Antibody variants against a Clostridiaceae FeS cluster biogenesis protein

Target, the FeS cluster biogenesis domain-containing protein from Clostridiaceae: MNITIEDKALSYAREKEGDFVVRTISAPGGCFSMDVREITVEFIKDFKVNEKIFNSYSYKEINVFIEKGLEIKDDEVLIYQKAKLPFIGERFGSKGVSVKYL

Starting antibody Fv (heavy chain HC and light chain LC, each numbered sequentially): VH: QVQLVQSGAEVKKPGASVKVSCKASGYIFTRYAINWMRQAPGQGLEWMGWISPFFGGTTYADKFQGRVTFTLDTSISTAYMELSRLRSDDTAVYYCARLNSYLNYALDYWGQGTLVTVSS VL: DVVMTQSPLSLPVTLGQPASISCRSSQSLQKGPGIQLLHWYLQKPGQSPQLLIYLADDRESGVPDRFSGSGSGTDFTLKISRVEAEDVGVYYCMQNLHSPYTFGQGTKLEIK

Here is the predicted structure of the unmutated complex.
Amino acid sequence: MNITIEDKALSYAREKEGDFVVRTISAPGGCFSMDVREITVEFIKDFKVNEKIFNSYSYKEINVFIEKGLEIKDDEVLIYQKAKLPFIGERFGSKGVSVKYL
Amino acid sequence: QVQLVQSGAEVKKPGASVKVSCKASGYIFTRYAINWMRQAPGQGLEWMGWISPFFGGTTYADKFQGRVTFTLDTSISTAYMELSRLRSDDTAVYYCARLNSYLNYALDYWGQGTLVTVSS
Amino acid sequence: DVVMTQSPLSLPVTLGQPASISCRSSQSLQKGPGIQLLHWYLQKPGQSPQLLIYLADDRESGVPDRFSGSGSGTDFTLKISRVEAEDVGVYYCMQNLHSPYTFGQGTKLEIK
């Protein structure tokens, strides 16, 4: 598994001293736990990882925790910074991670 | 400390509606879905559905589809459940509970319950 | 809907003795390797349910180590190594892998 963090997101993580957490959330209008889910990337200080739920990775000493059971394209994941919105803190996204439907 | 505090007991007539509140404290409200359950007197637990403060997504159990509505007021960290066209077999204690997808995937904290009595 | 079947439904136990509760699901509760979306709750008389065991075999904070969970797929067990008076109540298994989320019927544990 290759984890990469875009330079802007990496600089933010070093300054703020926290972890990236990649997990699923229920999307608007979803009616079942498996049918409509979205991937989110959160930045959390001092995340208390549960290794039954998350796989632990790192990139240049920054932790990236990824929810188990997600589909990883080509064993590669990119964490990147999204555009800022007024009065909202930093936002982040991922590439190469998707919900695995069974 | 995580806490879910529900509104007080209600007595209703058949055909009416009831709205139960669930006020959360001690955690970041927008990170966790709220699930609603009920328990008829002397009976087991029944899941009614959930609402996510993230984007406001909802899921209703088929049995309640069309009669139940979940809403949120994120400014006061409060979830609401409204059940309409009440029947006597809707008499139950109604619970809210937090789903923790970070640590345990479980309903780890529950409100104290709200008794709704429907009698003609 | 996933049917959760508990056994026994009534469990009289002598104080200090072990107790065991079975929960079977009509479908697999495995979300992924080592992840079973099966949880155990205790509802003490007059109280809300409280989480005891999550993910089949992990104890919630503050739960005594005399409680243990095991199982995978469709067969799960809750064990109490030595029943104490405070353990009286109704035990529920619950699954939340498949919508709608469902509970077992409950097992009423009482001291005989």

All structures and binding outcomes here are computed predictions, not measurements.

1. How does HC W50→Y / Y102→A / Y105→Q compare with the starting design? Result: It is expected to be a much weaker binder. In CDR-H3, HC Y102 hydrogen-bonds to target R23 and E42 and lies against I44 and F47, while HC Y105 meets target I53 and E67. HC W50, in CDR-H2, rests on target S26. The mutant cannot be placed reliably, but removing the CDR-H3 rings probably costs both polar and nonpolar contacts.

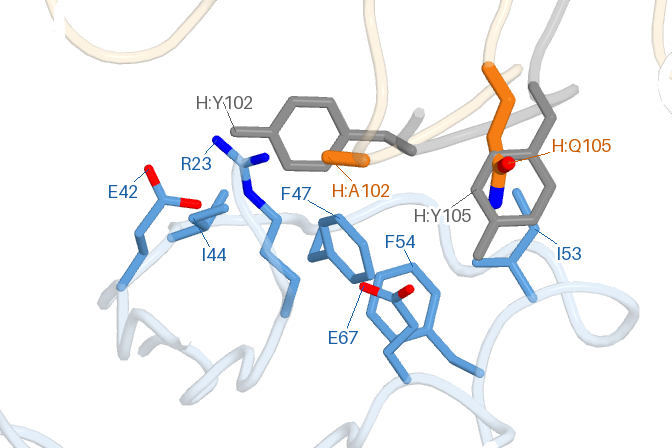
HC Y102→A / Y105→Q near target R23, E42, I53 and E67, with old side chains gray, new ones orange and target residues blue. Throughout, dashed lines are the polar contacts of just the one model drawn; the text goes by what most predictions agree on, which may be fewer bonds.

2. What does HC T59→I / LC L55→Q do? Result: It is predicted to impair binding severely. HC T59 in CDR-H2 has no lasting contact, whereas LC L55 in CDR-L2 sits against target K52 and I53. Polar glutamine may suit that surface less well than leucine, though the mutant has no dependable model.

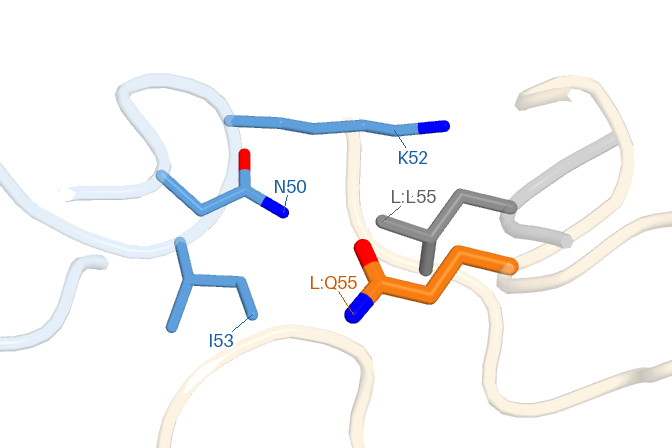
LC L55→Q beside target N50, K52 and I53.

3. How does LC N96→T / Y101→W, in CDR-L3, fare? Result: A weaker binder is expected. Neither original residue touches the target consistently, and the mutant's placement is uncertain, so the contacts do not explain the loss.

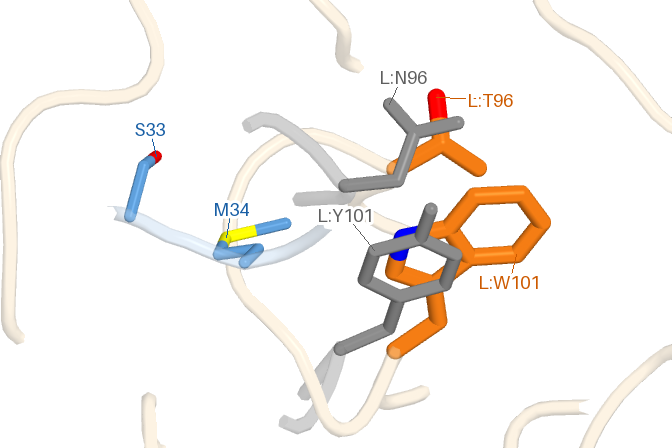
LC N96→T / Y101→W with target S33 and M34.

4. What follows from HC Y102→H / LC I35→L / LC Y54→S? Result: Predicted binding is greatly impaired, and no clear bound arrangement emerges. LC I35 in CDR-L1 originally lies along target K52 and K68, and framework LC Y54 grazes target N50. Histidine may be too short to link target R23, E42, I44 and F47 as HC Y102 does, but its effect is not isolated.

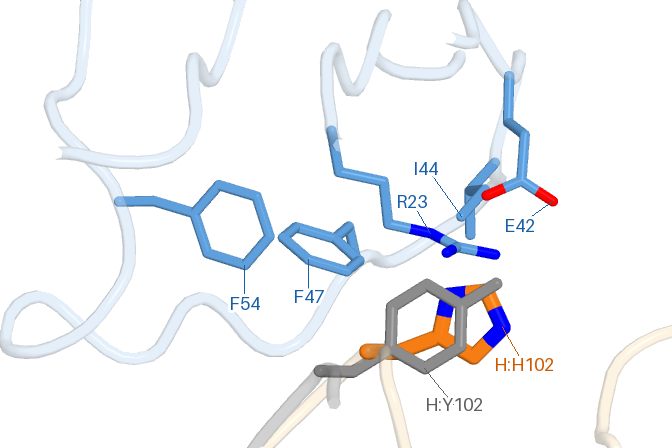
HC Y102→H among target R23, E42, I44 and F47.

5. Where does HC R31→H / LC Y54→F / LC D58→S stand? Result: This mutant is expected to bind far more weakly. HC R31 in CDR-H1 forms a salt bridge with target E42, as LC D58 in CDR-L2 does with target K52; LC Y54 is peripheral. The new contacts are uncertain, but largely uncharged replacements would give up those pairings.

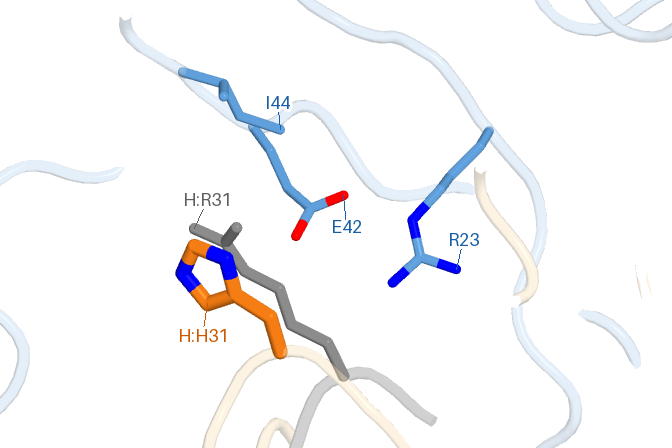
HC R31→H next to target R23, E42 and I44.

6. What is the effect of HC Y105→W / LC G34→R / LC D58→Y? Result: The swaps are predicted to impair binding sharply, leaving the start as the running best. Tryptophan lacks the hydroxyl that HC Y105 offers target E67. Near target K52, the LC loses an acid and gains a positive charge in CDR-L1. Either could hurt, although no reliable model shows how.

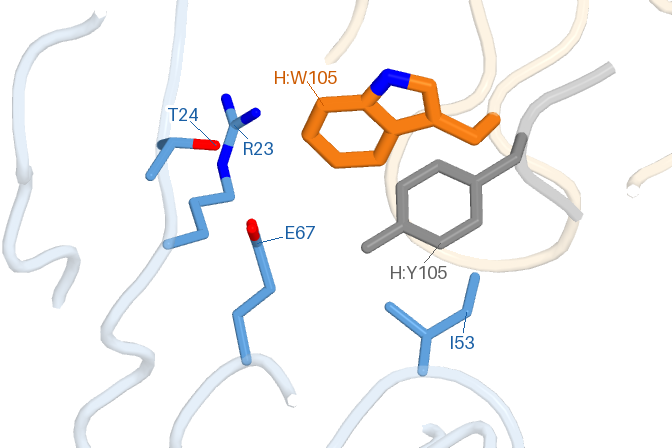
HC Y105→W with target R23, T24, I53 and E67.

7. How does HC L103→Q / LC I35→L fare? Result: It is expected to be a much stronger binder and becomes the running best. In CDR-H3, HC Q103 keeps leucine's backbone hydrogen bond to target N50, and its amide adds a bond to the backbone of target K48. LC L35 retains target K52 and K68 and also reaches I53. Nearby, LC K31 and P33 gain hydrogen bonds to target K68, while HC R31 loses its salt bridge. Either swap, or both, may account for the gain.

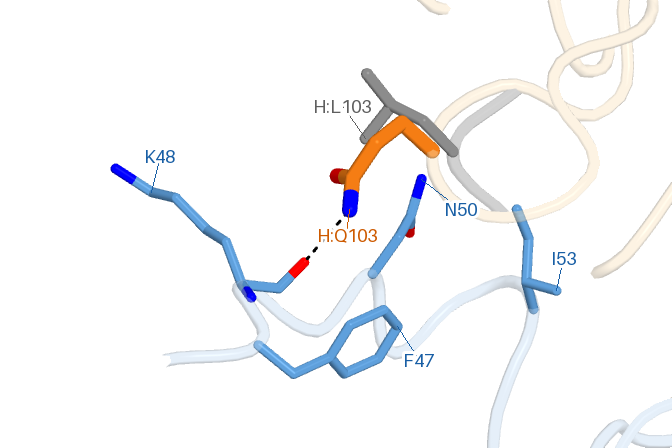
HC L103→Q beside target F47, K48, N50 and I53.

8. What does LC D58→T / Y101→G do to the running best? Result: The pair is predicted to impair binding. Threonine reduces the salt bridge with target K52 to a hydrogen bond, and glycine removes the bond that LC Y101 now makes to target R37. Both losses plausibly loosen the hold on these basic residues.

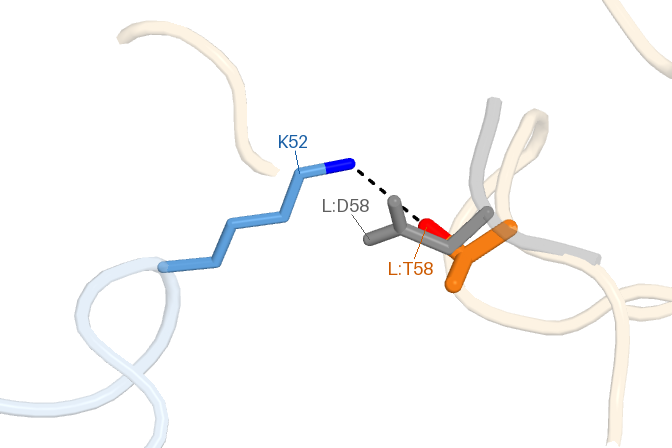
LC D58→T facing target K52.

9. What happens with HC F55→N / LC G32→L? Result: Binding is predicted to improve, and both swaps carry forward. In CDR-H2, HC F55 rests on target I25 and P28, whereas asparagine hydrogen-bonds to the backbone of target D35. In CDR-L1, leucine covers target K68 and G69, where glycine has no stable contact. The antibody also shifts, bringing HC W50 and L99 onto target A27 and restoring the HC R31 salt bridge, so the benefit may be spread widely.

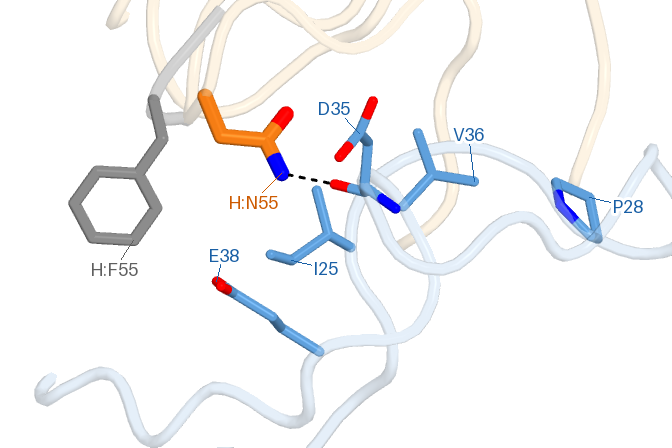
HC F55→N near target I25, P28 and D35.

10. How does HC F54→Q / HC Y105→L / LC G34→Y compare? Result: Predicted binding is about unchanged, and the running best stays. In CDR-H2, HC Q54 keeps target I25 but trades contact with T40 for hydrogen bonds to R23 and E42. HC L105 still meets target P28 and I53 but cannot bond to E67. LC Y34, like glycine, only brushes target K52. Gains and losses may cancel.

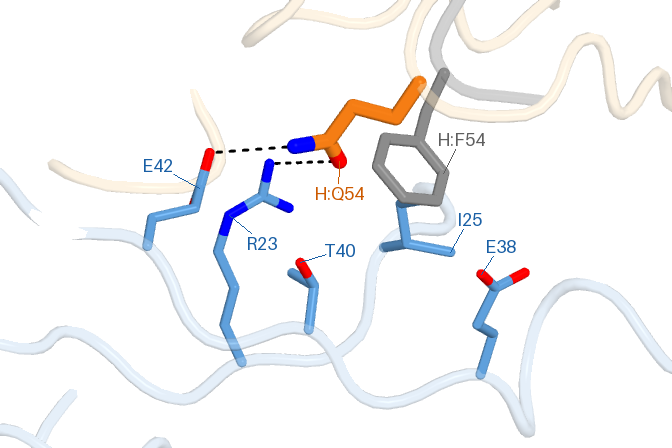
HC F54→Q with target R23, I25, T40 and E42.

11. What comes of HC N55→W / HC Y105→D / LC Y101→Q? Result: The mutant is expected to be a weaker binder. Tryptophan spreads across target I25, A27, P28 and E38 but gives up the bond to D35. HC D105 hardly reaches target I53 and loses P28 and E67, while LC Q101 drops tyrosine's contacts with target P28 and G30. The added bulk apparently does not repay these losses.

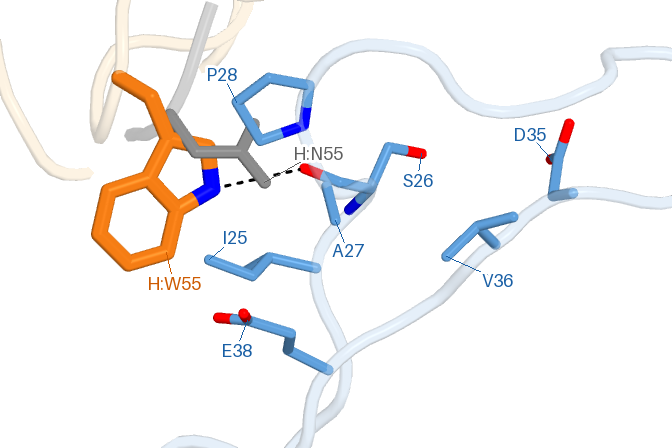
HC N55→W beside target I25, A27, P28, D35 and E38.

12. Where does HC L99→M / HC Q103→E / LC Y101→T stand? Result: It is expected to bind about as well as the running best and is not kept. Methionine in CDR-H3 loses leucine's contact with target A27 and P28, and LC T101 also disengages. HC E103 keeps the backbone bond to target N50 but, lacking an amide donor, loses the bond to K48. The contacts do not explain why this costs so little.

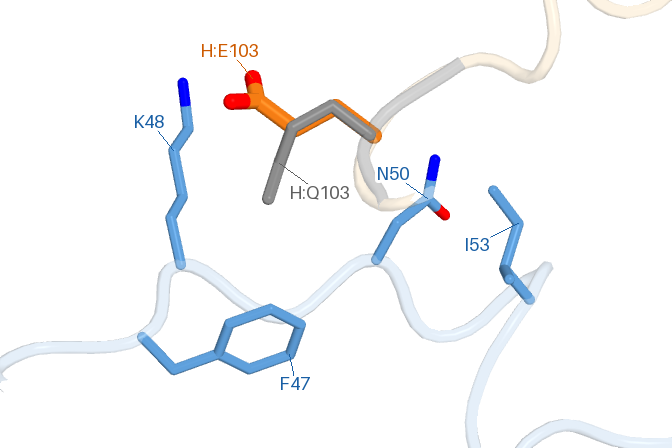
HC Q103→E near target F47, K48, N50 and I53.

13. What is the effect of HC A33→E / F54→Y / N104→S? Result: These swaps are predicted to improve binding, giving a new running best. In CDR-H1, glutamate hydrogen-bonds to target S26, where alanine has no regular partner. HC Y54 keeps a ring against target I25 and adds a hydrogen bond to T40. HC S104 in CDR-H3, like asparagine, only skims target I53. The antibody shifts, with HC N55 now meeting target P28 and the S26 backbone, and HC R31 losing its salt bridge. The new polar bonds may help, but no swap is tested alone.

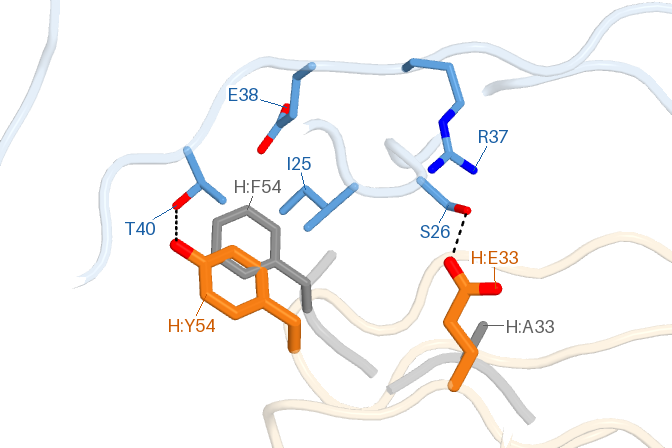
HC A33→E / F54→Y with target I25, S26 and T40.

14. How does HC S101→I / HC Y102→Q / LC G34→D fare? Result: A far weaker binder is expected. In CDR-H3, isoleucine cannot reproduce serine's hydrogen bond to target R23. HC Q102 still touches target R23 and F47 but loses I44 and the bonds to R23 and E42. LC D34 remains at the fringe of target K52. Disrupted bonding around target R23 is the likely cause.

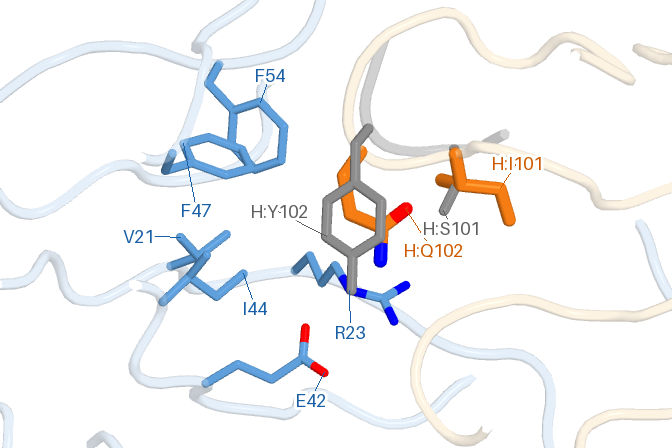
HC S101→I / Y102→Q among target R23, E42, I44 and F47.

15. What does HC R31→I / N55→Y / Y102→E do? Result: It is predicted to impair binding. The antibody repositions, and HC E102 forms a salt bridge with target R23 but sits close to the like-charged E42. Both HC I31 and E102 lose target I44, although HC I31 keeps its backbone bond to target R23. HC Y55 covers target I25 through P28 and bonds to E38 instead of S26. Repulsion and lost packing may outweigh the additions.

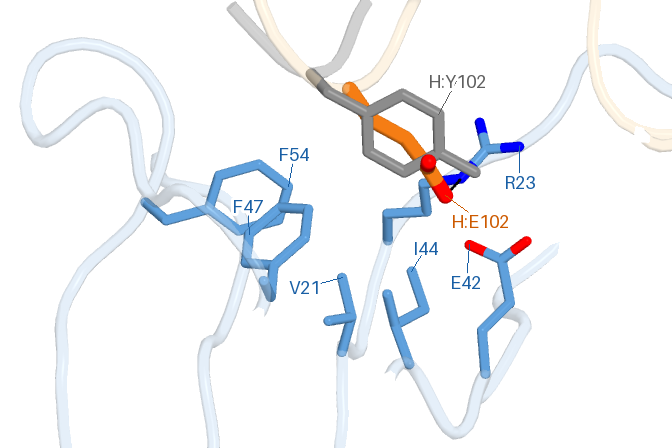
HC Y102→E beside target R23, E42, I44 and F47.

16. What happens with HC T59→R / Y105→H? Result: Predicted binding stays about level, so the running best is unchanged. Threonine scarcely reaches target D35, whereas arginine forms a salt bridge with it and bonds to the backbone of target C31. HC H105 keeps target I53 but loses the bond to E67, which pairs with LC K31 instead. These changes may offset each other.

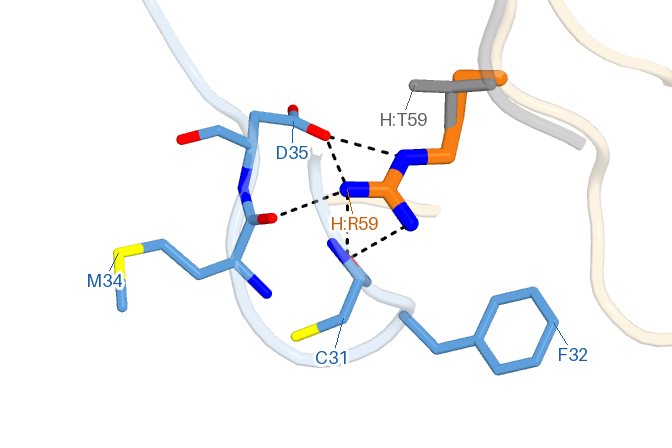
HC T59→R near target C31, F32, M34 and D35.

The overall best is mutant 13, expected to be a much stronger binder than the start. It carries HC A33→E / F54→Y / F55→N / L103→Q / N104→S and LC G32→L / I35→L, and its interface is modelled with confidence.

Final sequence: VH: QVQLVQSGAEVKKPGASVKVSCKASGYIFTRYEINWMRQAPGQGLEWMGWISPYNGGTTYADKFQGRVTFTLDTSISTAYMELSRLRSDDTAVYYCARLNSYQSYALDYWGQGTLVTVSS VL: DVVMTQSPLSLPVTLGQPASISCRSSQSLQKLPGLQLLHWYLQKPGQSPQLLIYLADDRESGVPDRFSGSGSGTDFTLKISRVEAEDVGVYYCMQNLHSPYTFGQGTKLEIK

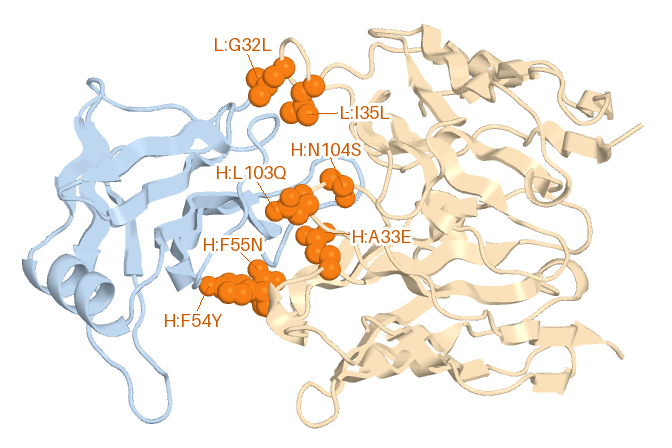
The whole final complex, with the target pale blue, the binder pale orange and side chains that differ from the start as orange spheres.

What does this target want from a binder? Because the swaps come in groups, preferences at single positions are inferences. The predictions favor tyrosine at HC 102, where a hydroxyl bonds to target R23 and E42 and a ring covers I44 and F47. HC S101 and R31 support this patch. They also favor surrounding target K52 with acids for its charge, LC D57 and D58, and leucines for its nonpolar stem, LC L35 and L55. HC 105 appears to need a side chain that fits against target I53: tyrosine also bonds to target E67, but mutants with leucine or histidine hold level.

Around these sites, the favored design uses polar groups at HC E33, Y54 and N55 for target S26 and T40, an amide at HC Q103 for the target K48 backbone, and LC L32 against target K68 and G69.

The predictions argue against replacing HC Y102, removing the charge at LC 58, or putting glutamine at LC 55. Large aromatics at HC 55 also appear only in designs predicted to be weaker than their asparagine counterparts, even when they cover more of the target.